# Designing an antibody Fv against Mini-ribonuclease 3

The target is Mini-ribonuclease 3 from Paenibacillus: MQGQDGWFPYPSSRPLRLIPPIVLAYIGDAIYEMAVRQYLISKPGLRPNHLHRAATSLVSARAQSAILSFLESRLTEEERDVVRQGRNAKSGSVPKNADVLEYRHATAFECLVGYLYYANQHDRLRELIGQGIEYKENHVES

The starting Fv, numbered sequentially along each chain: VH: EVQLVESGGGLVQPGGSLRLSCAASGYEFIFSYMHWVRQAPGKGLEWVARVLIFNGRTSYNQKFKGRFTLSVDNSKNTAYLQMNSLRAEDTAVYYCARFILLWWGQGTLVTVSS VL: DIQMTQSPSSLSASVGDRVTITCRSSQSLSSSYGNSSLHWYQQKPGKAPKLLIYTFNKLQSGVPSRFSGSGSGTDFTLTISSLQPEDFATYFCSQENRDSNTFGQGTKVEIK

Folding the sequences together gives this model.
């Protein structure tokens, strides 16, 4: 199966449709984190001591859940199916004091990110991540 | 913080063409949409089209498909609306807007009249 | 295409009144999260529209709390709990999806 466009030559051992949703979320977590960090480093006036807090505000389960809810109307039927599978996937331990629903929605978002990555849908991946970041950056409550 | 400035409006005869520009300044989210929305005098808002800035992928209100073409020049941080075969009913203020229509420009007036 | 119908087309009200504007879509806007990609805008003469409510019920930053949104499915409502002098304007709903945006025809709120 051909589908590796990452930095490293490690193709998935399974065809995309057979990769478990929780495994897609596993890689999606890393991909989204990297995208957020690149975004923060691209901004003028870089402040190293603020990067951790800024990243946390964008990558938290709460932020990812809000982003997914915002993006849902813009998803294709294929993408909605991936989100549904990610939301319904059996997860490991939920973090202490975490909202179970927020955590499941965050996992669904990460699953979508991982899916698009392995599907080589890079333009679509950039679009959705970019819209999610723009949403969070322009809808901060006072 | 994002500022949008439309230009290129003016008077044009029916059947003519006009190209509108929307220049963005400030920090730019190139992975989101730029939209064109128009408003005829005394009328409501009408969505025209949008473009995904970084790759130029477009979506159009079917009413304008074939007559209007939206494009981007990422090196200039500018989107263009090419309007052909203009009619009197195309007379309107044309706004550009970003994202979920959160950021709007001031609009540019297009008048189609003999 | 999804059609958006607002009612009323216009209304007259006094400062302090509760004002309700409705927006109906030709097909359901409901998501699996209970959200809908329906937005409300205010426009004053000679000005560009301003976002008030996004995702049917979320208040945009800097918008007064007297504005609220509600609804589900095909029926959505913008409410101004106590009308202020600066609220006399035209209000639009819109929906968006992957392929398009559609506006309602607008509701003009005038001084009685």
């Amino acid at each position: 199966m051909q589908g590796q466009d990452g930095w490293f030559p490690y193709p998935s051992s399974r065809p995309l449709r057979l990769i478990p949703p929780i495994v897609l979320a596993y890689i999606g977590d890393a991909i989204y984190e990297m995208a957020v960090r690149q975004y923060l480093i691209s901004k003028p006036g870089l402040r190293p001591n603020h990067l951790h807090r800024a990243a946390t505000s964008l990558v938290s389960a709460r932020a990812q859940s809000a982003i997914l809810s915002f993006l849902e109307s813009r998803l294709t039927e294929e993408e909605r199916d991936v989100v549904r599978q990610g939301r319904n996937a059996k997860s490991g331990s939920v973090p202490k004091n975490a909202d179970v629903l927020e955590y499941r929605h965050a996992t669904a978002f990460e699953c979508l990110v991982g899916y698009l990555y392995y599907a080589n849908q890079h333009d679509r991946l950039r679009e959705l991540i970019g819209q999610g970041i723009e949403y969070k950056e322009n809808h901060v409550e006072s | 913080e994002v500022q949008l400035v439309e230009s290129g409006g003016g008077l044009v005869q029916p059947g003519g063409s006009l190209r509108l520009s929307c220049a963005a300044s400030g920090y730019e989210f190139i992975f989101s949409y730029m939209h064109w929305v128009r408003q005829a005098p005394g009328k409501g808002l009408e969505w025209v089209a949008r473009v995904l800035i970084f790759n130029g992928r477009t979506s159009y209100n079917q009413k304008f498909k074939g007559r209007f073409t939206l494009s981007v020049d990422n090196s200039k941080n500018t989107a263009y609306l090419q309007m052909n075969s203009l009619r009197a009913e195309d007379t309107a203020v044309y706004y550009c807007a970003r994202f979920i229509l959160l950021w709007w420009g001031q609009g540019t007036l297009v008048t189609v009249s003999s | 295409d999804i059609q958006m119908t607002q009612s009323p087309s216009s209304l007259s009200a006094s400062v302090g009144d509760r004002v309700t504007i409705t927006c109906r879509s030709s097909q359901s806007l409901s998501s699996s999260y209970g959200n809908s990609s329906l937005h409300w805008y205010q426009q004053k003469p000679g000005k560009a529209p301003k976002l008030l409510i996004y995702t049917f019920n979320k208040l945009q930053s800097g918008v007064p709390s007297r504005f609220s949104g509600s609804g589900s499915g095909t029926d959505f409502t913008l409410t101004i709990s106590s009308l202020q002098p600066e609220d006399f304007a035209t209000y639009f709903c819109s929906q968006e999806n992957r392929d398009s945006n559609t506006f309602g025809q607008g509701t003009k709120v005038e001084i009685k």

All structures and binding outcomes here come from computation rather than experiment.

## The CDR-H1 and CDR-L1 surfaces

Variant 1. What does heavy F31Q/Y33H/N55R do to the starting design, our initial baseline?

Prediction: It ranks far worse. In the baseline, heavy F31 rests on target R126 and G130, heavy Y33 hydrogen-bonds to target E127, and heavy N55 grazes target D123. The variant cannot be placed reliably, so its contacts are unknown and no single substitution takes the blame.

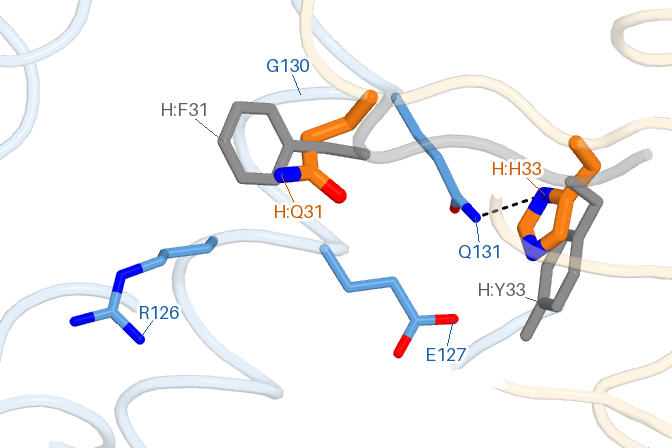
Heavy F31Q/Y33H near target R126, E127, G130 and Q131, with old side chains gray, new ones orange and target residues blue. In every panel, a dashed line is a polar contact in that particular model; the discussion ignores those that don't recur across predictions.

Variant 2. How does light S32A fare?

Prediction: It ranks about the same, and the baseline stays. Alanine loses serine's side-chain hydrogen bond to target E72 but keeps the backbone one, suggesting that the hydroxyl is dispensable.

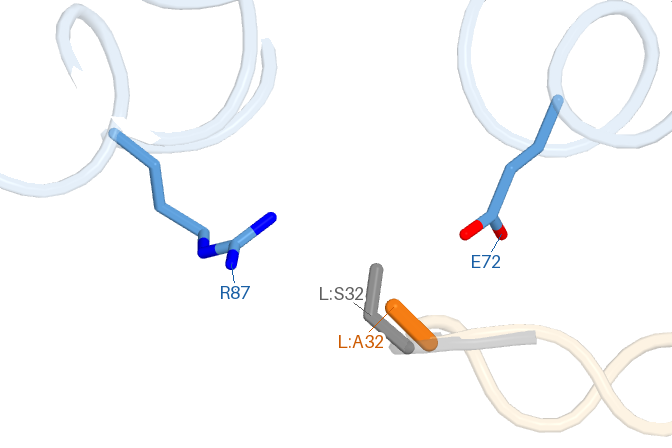
Light S32A beside target E72 and R87.

Variant 3. What follows from heavy F29K?

Prediction: The variant is about level by the score and is not kept. Phenylalanine lies against target Y39, E134 and E137, whereas lysine retains only E134. New packing elsewhere, including heavy W103 against target N138, may offset the loss.

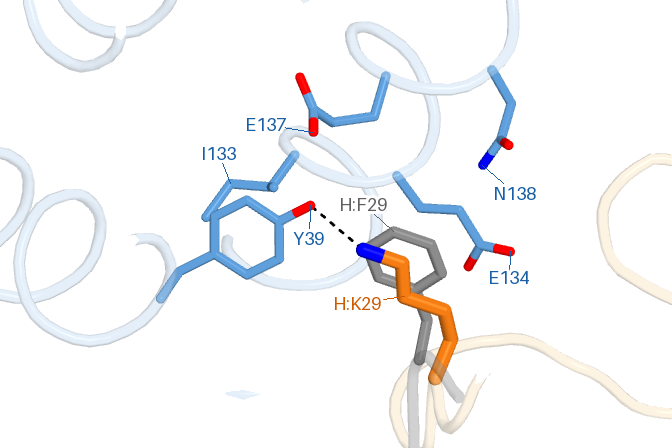
Heavy F29K among target Y39, E134 and E137.

Variant 4. What happens with heavy F31I and light T55D?

Prediction: The pair is far inferior by the score. Beforehand, heavy F31 contacts target R126 and G130, and light T55 only brushes target F70. Isoleucine branches close to the backbone, and aspartate could bring charge near a nonpolar ring, but without a dependable model of this complex the cause stays open.

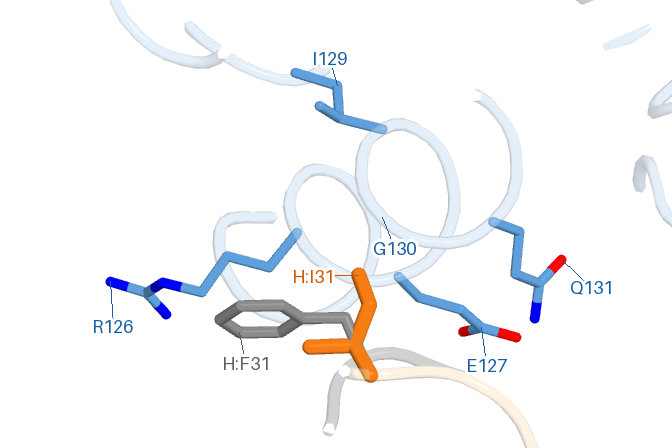
Heavy F31I laid onto the baseline's pose, near target R126, G130 and Q131.

Variant 5. How does heavy F31L with light S32E compare?

Prediction: It ranks better and becomes the baseline. Heavy L31 preserves the packing on target R126 and G130 and adds a backbone hydrogen bond to target Q131. Light E32 keeps its backbone bond to target E72 and, despite that neighbor's like charge, forms salt bridges with target R84 and R87. Glutamate's reach and charge plausibly suit these arginines, though either substitution could supply the gain.

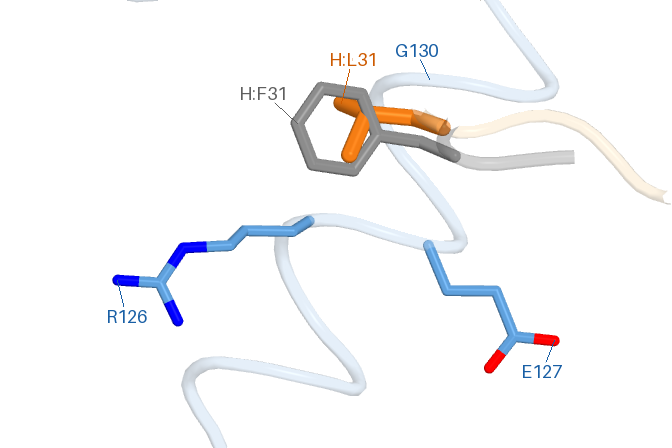
Heavy F31L beside target R126, E127 and G130.

## Along the target helix bearing E127 and E134

Variant 6. What is the effect of heavy L52F?

Prediction: The variant is superior by the score and is carried forward. Both side chains lie against target E127. With phenylalanine present, heavy Y33 also packs there, while heavy F54 leaves target D123. The larger ring may fill the space over this helix more snugly.

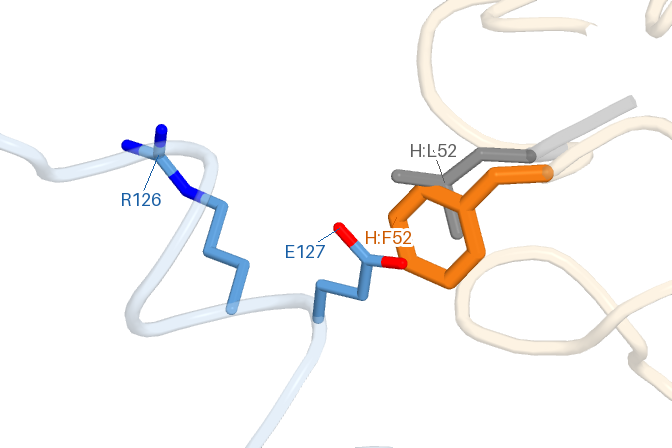
Heavy L52F next to target R126 and E127.

Variant 7. Where does heavy R98L rank?

Prediction: It roughly ties with the baseline, which stays. Arginine forms a salt bridge with target E134, while leucine makes no lasting target contact. The contacts do not explain why losing this bridge costs so little.

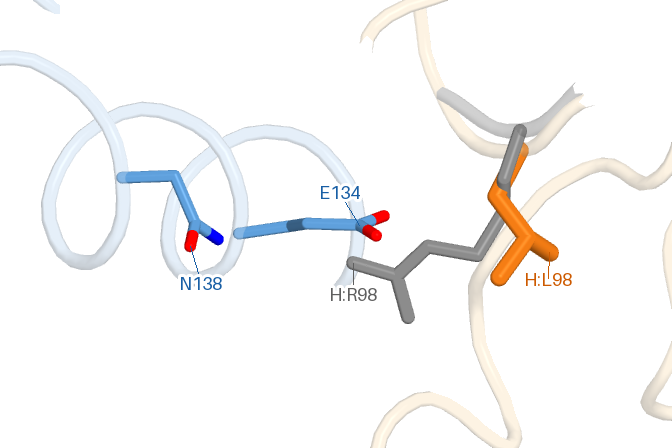
Heavy R98L near target E134 and N138.

Variant 8. What comes of heavy Y33K with light S37N/Q60N?

Prediction: The combination ranks worse. Heavy K33 gives up tyrosine's packing and its hydrogen bond to target E127, bonding instead to target Q131 and bringing positive charge near target R74. Light N37 adds bonds to target R74 and the F70 backbone, while light N60 loses glutamine's bond to target H139. Lost packing and repulsion may outweigh the new bonds, but the effects cannot be separated.

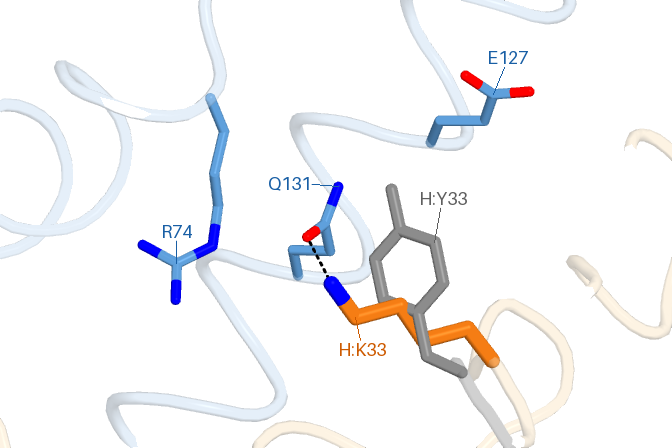
Heavy Y33K among target R74, E127 and Q131.

Variant 9. How does heavy L31E fare?

Prediction: By the score, it is inferior. Leucine sits against target G130 and makes a backbone bond to target Q131; glutamate only skims this area. Glycine leaves a shallow patch on the helix, which probably suits leucine's nonpolar tip better than a carboxylate that prefers water.

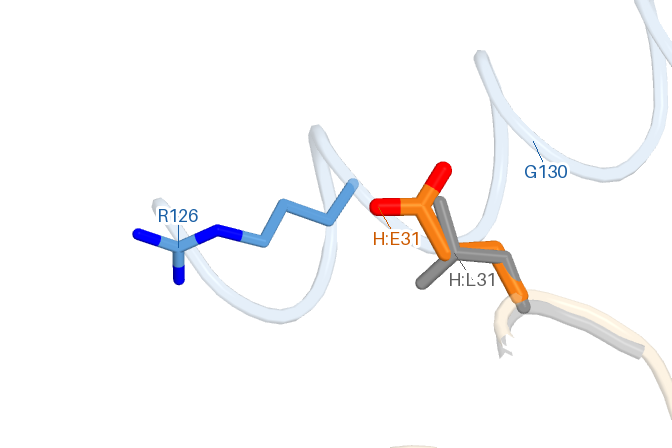
Heavy L31E near target R126 and G130.

## The light-chain surface and CDR-H2

Variant 10. What does light Q60L change?

Prediction: The ranking is essentially unchanged, and glutamine stays. A hydrogen bond to target H139 gives way to nonpolar contact with target V140, while heavy L102 loses its packing on target N138. The exchange appears roughly even.

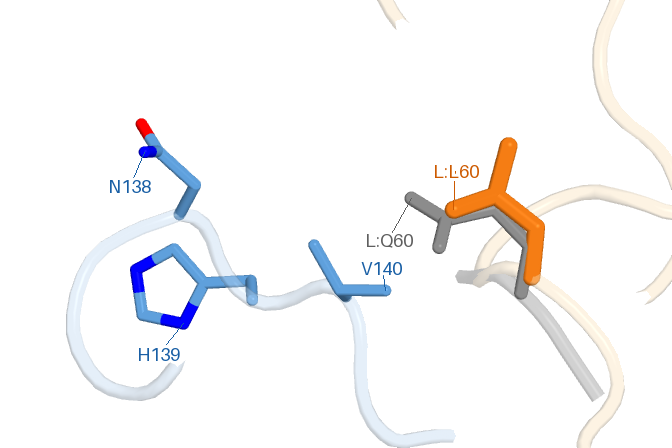
Light Q60L beside target N138, H139 and V140.

Variant 11. How does light N35K/R98Y compare?

Prediction: It ranks worse. Light N35 packs against and hydrogen-bonds to target S69, whereas lysine merely grazes target E72. Light Y98 preserves arginine's contacts with target S73, R74 and T76 and adds R124. The loss at target S69 therefore seems the likelier cause, although neither substitution is tested alone.

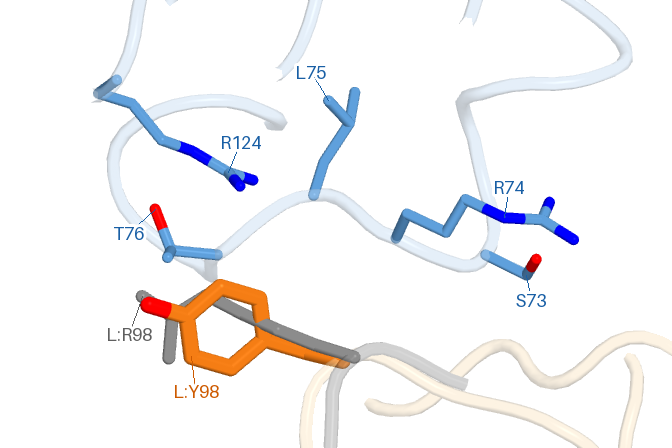
Light R98Y among target S73, R74, T76 and R124.

Variant 12. What results from heavy F52V with light Y54M?

Prediction: The design ranks far worse. Heavy V52 still touches target E127, but light M54 keeps only target Y135 of tyrosine's two partners, losing H139. Heavy F99 also loses target H139, and two backbone hydrogen bonds disappear elsewhere. Removing both rings may loosen the fit across the two chains.

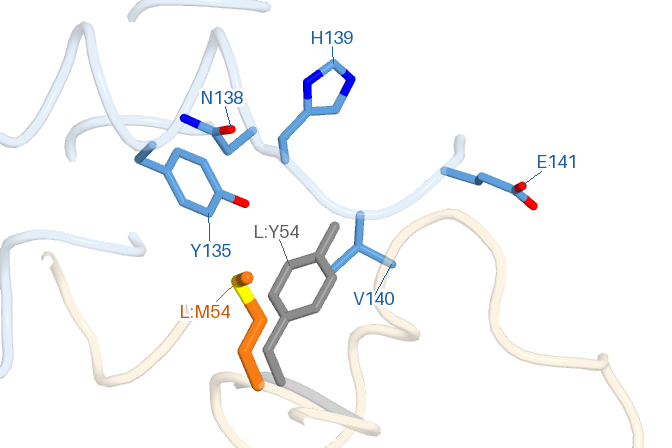
Light Y54M near target Y135 and H139.

Variant 13. Where does heavy F54V with light S37Y rank?

Prediction: It is far inferior by the score. Heavy V54 loses phenylalanine's packing on target R126. Light Y37 replaces serine's hydrogen bond to target S73 with contacts across target S69, F70, E72 and S73, but light Y33 loses its hold on target L68 and S69. The new ring may gain its contacts at its neighbor's expense.

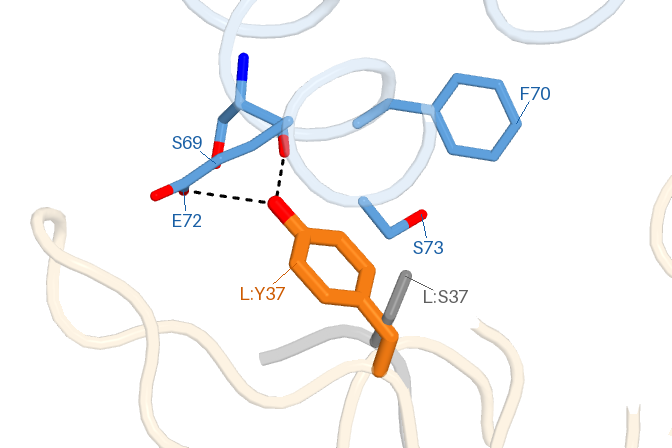
Light S37Y beside target S69, F70, E72 and S73.

Variant 14. What happens with heavy Y33F/F54Y and light Y54R?

Prediction: This variant ranks better and becomes the baseline. Heavy F33 loses the hydrogen bond to target E127 yet still packs on target E127 and Q131, suggesting that the ring matters more than the hydroxyl. Heavy Y54 stays on target R126, and light R54 keeps target H139 but loses Y135. Elsewhere, heavy Y27 gains packing on target K43 and P44, and heavy F52 on target R126. These additions may explain the gain, which cannot be assigned to one substitution.

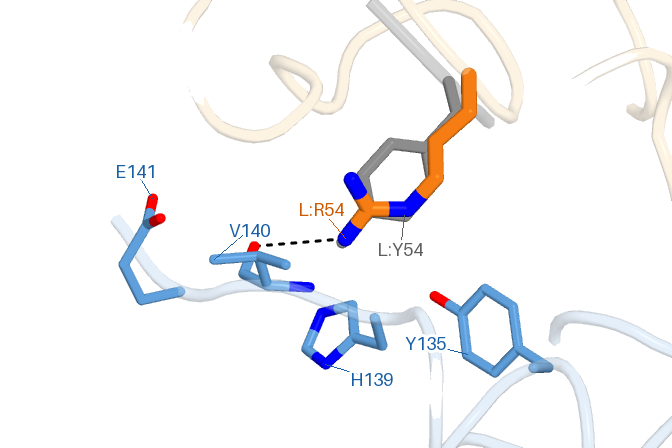
Light Y54R near target Y135, H139, V140 and E141.

## Around target E134 and S73

Variant 15. What is the effect of heavy S32D?

Prediction: It is inferior by the score. Serine hydrogen-bonds to target E134, while aspartate touches that glutamate without the bond. Replacing a hydrogen-bond donor with a like charge probably accounts for the decline. Light N35 also loses its bond to target S69.

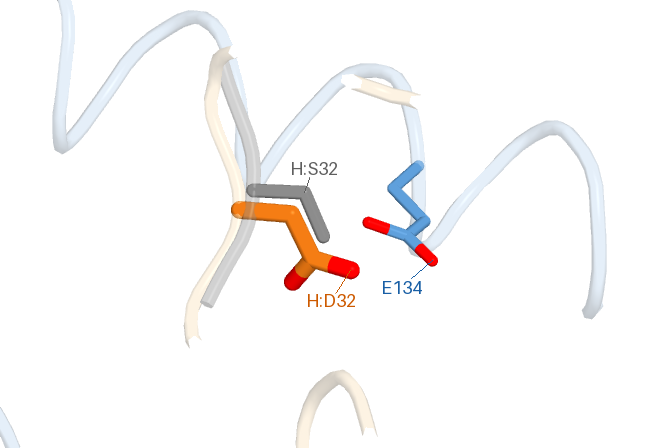
Heavy S32D beside target E134.

Variant 16. How does heavy S32M/R57E/F99Y fare?

Prediction: The trio ranks worse. Heavy M32 loses the hydrogen bond to target E134. Heavy E57 gives up arginine's salt bridge with target E127 and places negative charge near target D123 and E127. Heavy Y99 gains a bond to target H139 but leaves target F70. Any of these losses could contribute.

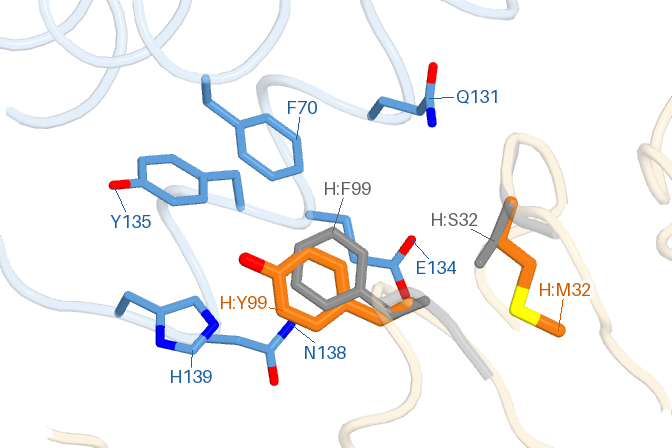
Heavy S32M/F99Y among target F70, E134, Y135 and H139.

Variant 17. What follows from light S37R?

Prediction: It ranks far worse. Arginine keeps a hydrogen bond to target S73 and adds one to the backbone of target F70, but sits near positively charged target R74. Light Y33 and N35 each lose a contact with target S69, and light E96 loses packing on target R74. Crowding and repulsion are both plausible causes.

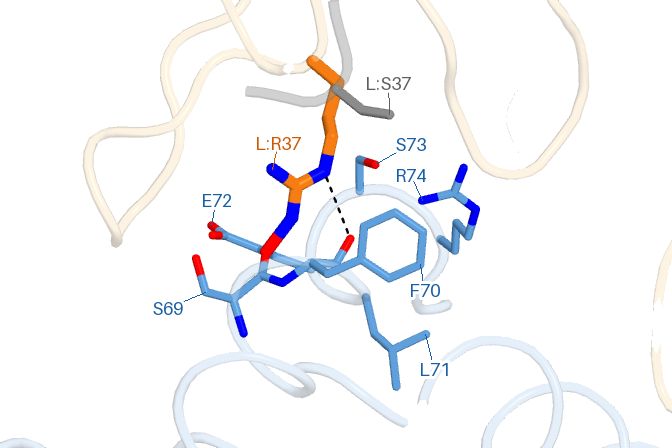
Light S37R among target S69, F70, S73 and R74.

## The whole interface

The best design is variant 14, which ranks far better than the start and has a confidently predicted interface. It carries heavy F31L/Y33F/L52F/F54Y and light S32E/Y54R.

Its sequence: VH: EVQLVESGGGLVQPGGSLRLSCAASGYEFILSFMHWVRQAPGKGLEWVARVFIYNGRTSYNQKFKGRFTLSVDNSKNTAYLQMNSLRAEDTAVYYCARFILLWWGQGTLVTVSS VL: DIQMTQSPSSLSASVGDRVTITCRSSQSLSSEYGNSSLHWYQQKPGKAPKLLIRTFNKLQSGVPSRFSGSGSGTDFTLTISSLQPEDFATYFCSQENRDSNTFGQGTKVEIK

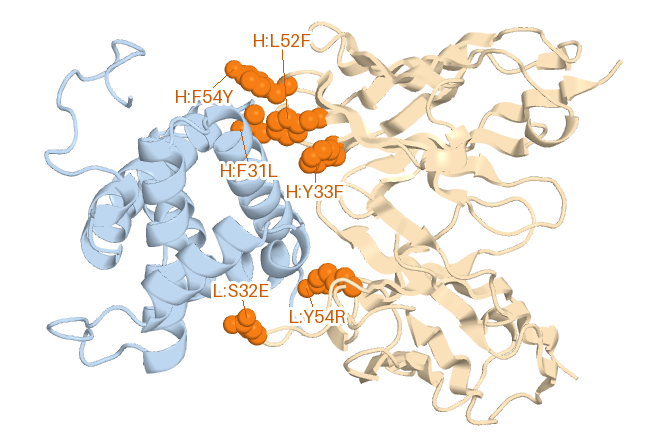
The final complex, with the target pale blue, the binder pale orange and side chains that differ from the start as orange spheres.

Along the target helix from R126 to Q131, the predictions favor leucine at heavy 31 and aromatic rings at heavy 33, 52 and 54. Polar partners flank this packing: heavy R57 pairs with target E127, and the small hydroxyl-bearing heavy S32 with target E134. Heavy Y27 and F29 cover target Y39, and heavy F99 and I100 cover target F70, although heavy 29 also tolerates lysine.

On the light chain, the favored arrangement has E32 reaching target R84 and R87, light Y33 and N35 holding target S69, and light E96 pairing with target R74. Light 37 does best as a small serine bonded to target S73.

The predictions argue against acidic residues at heavy 31 or 32 and arginine at light 37. Less directly, combined substitutions caution against other large residues at light 37, shrinking the CDR-H2 rings or reversing the charge at heavy 57. They favor new contacts that leave the surrounding network largely intact.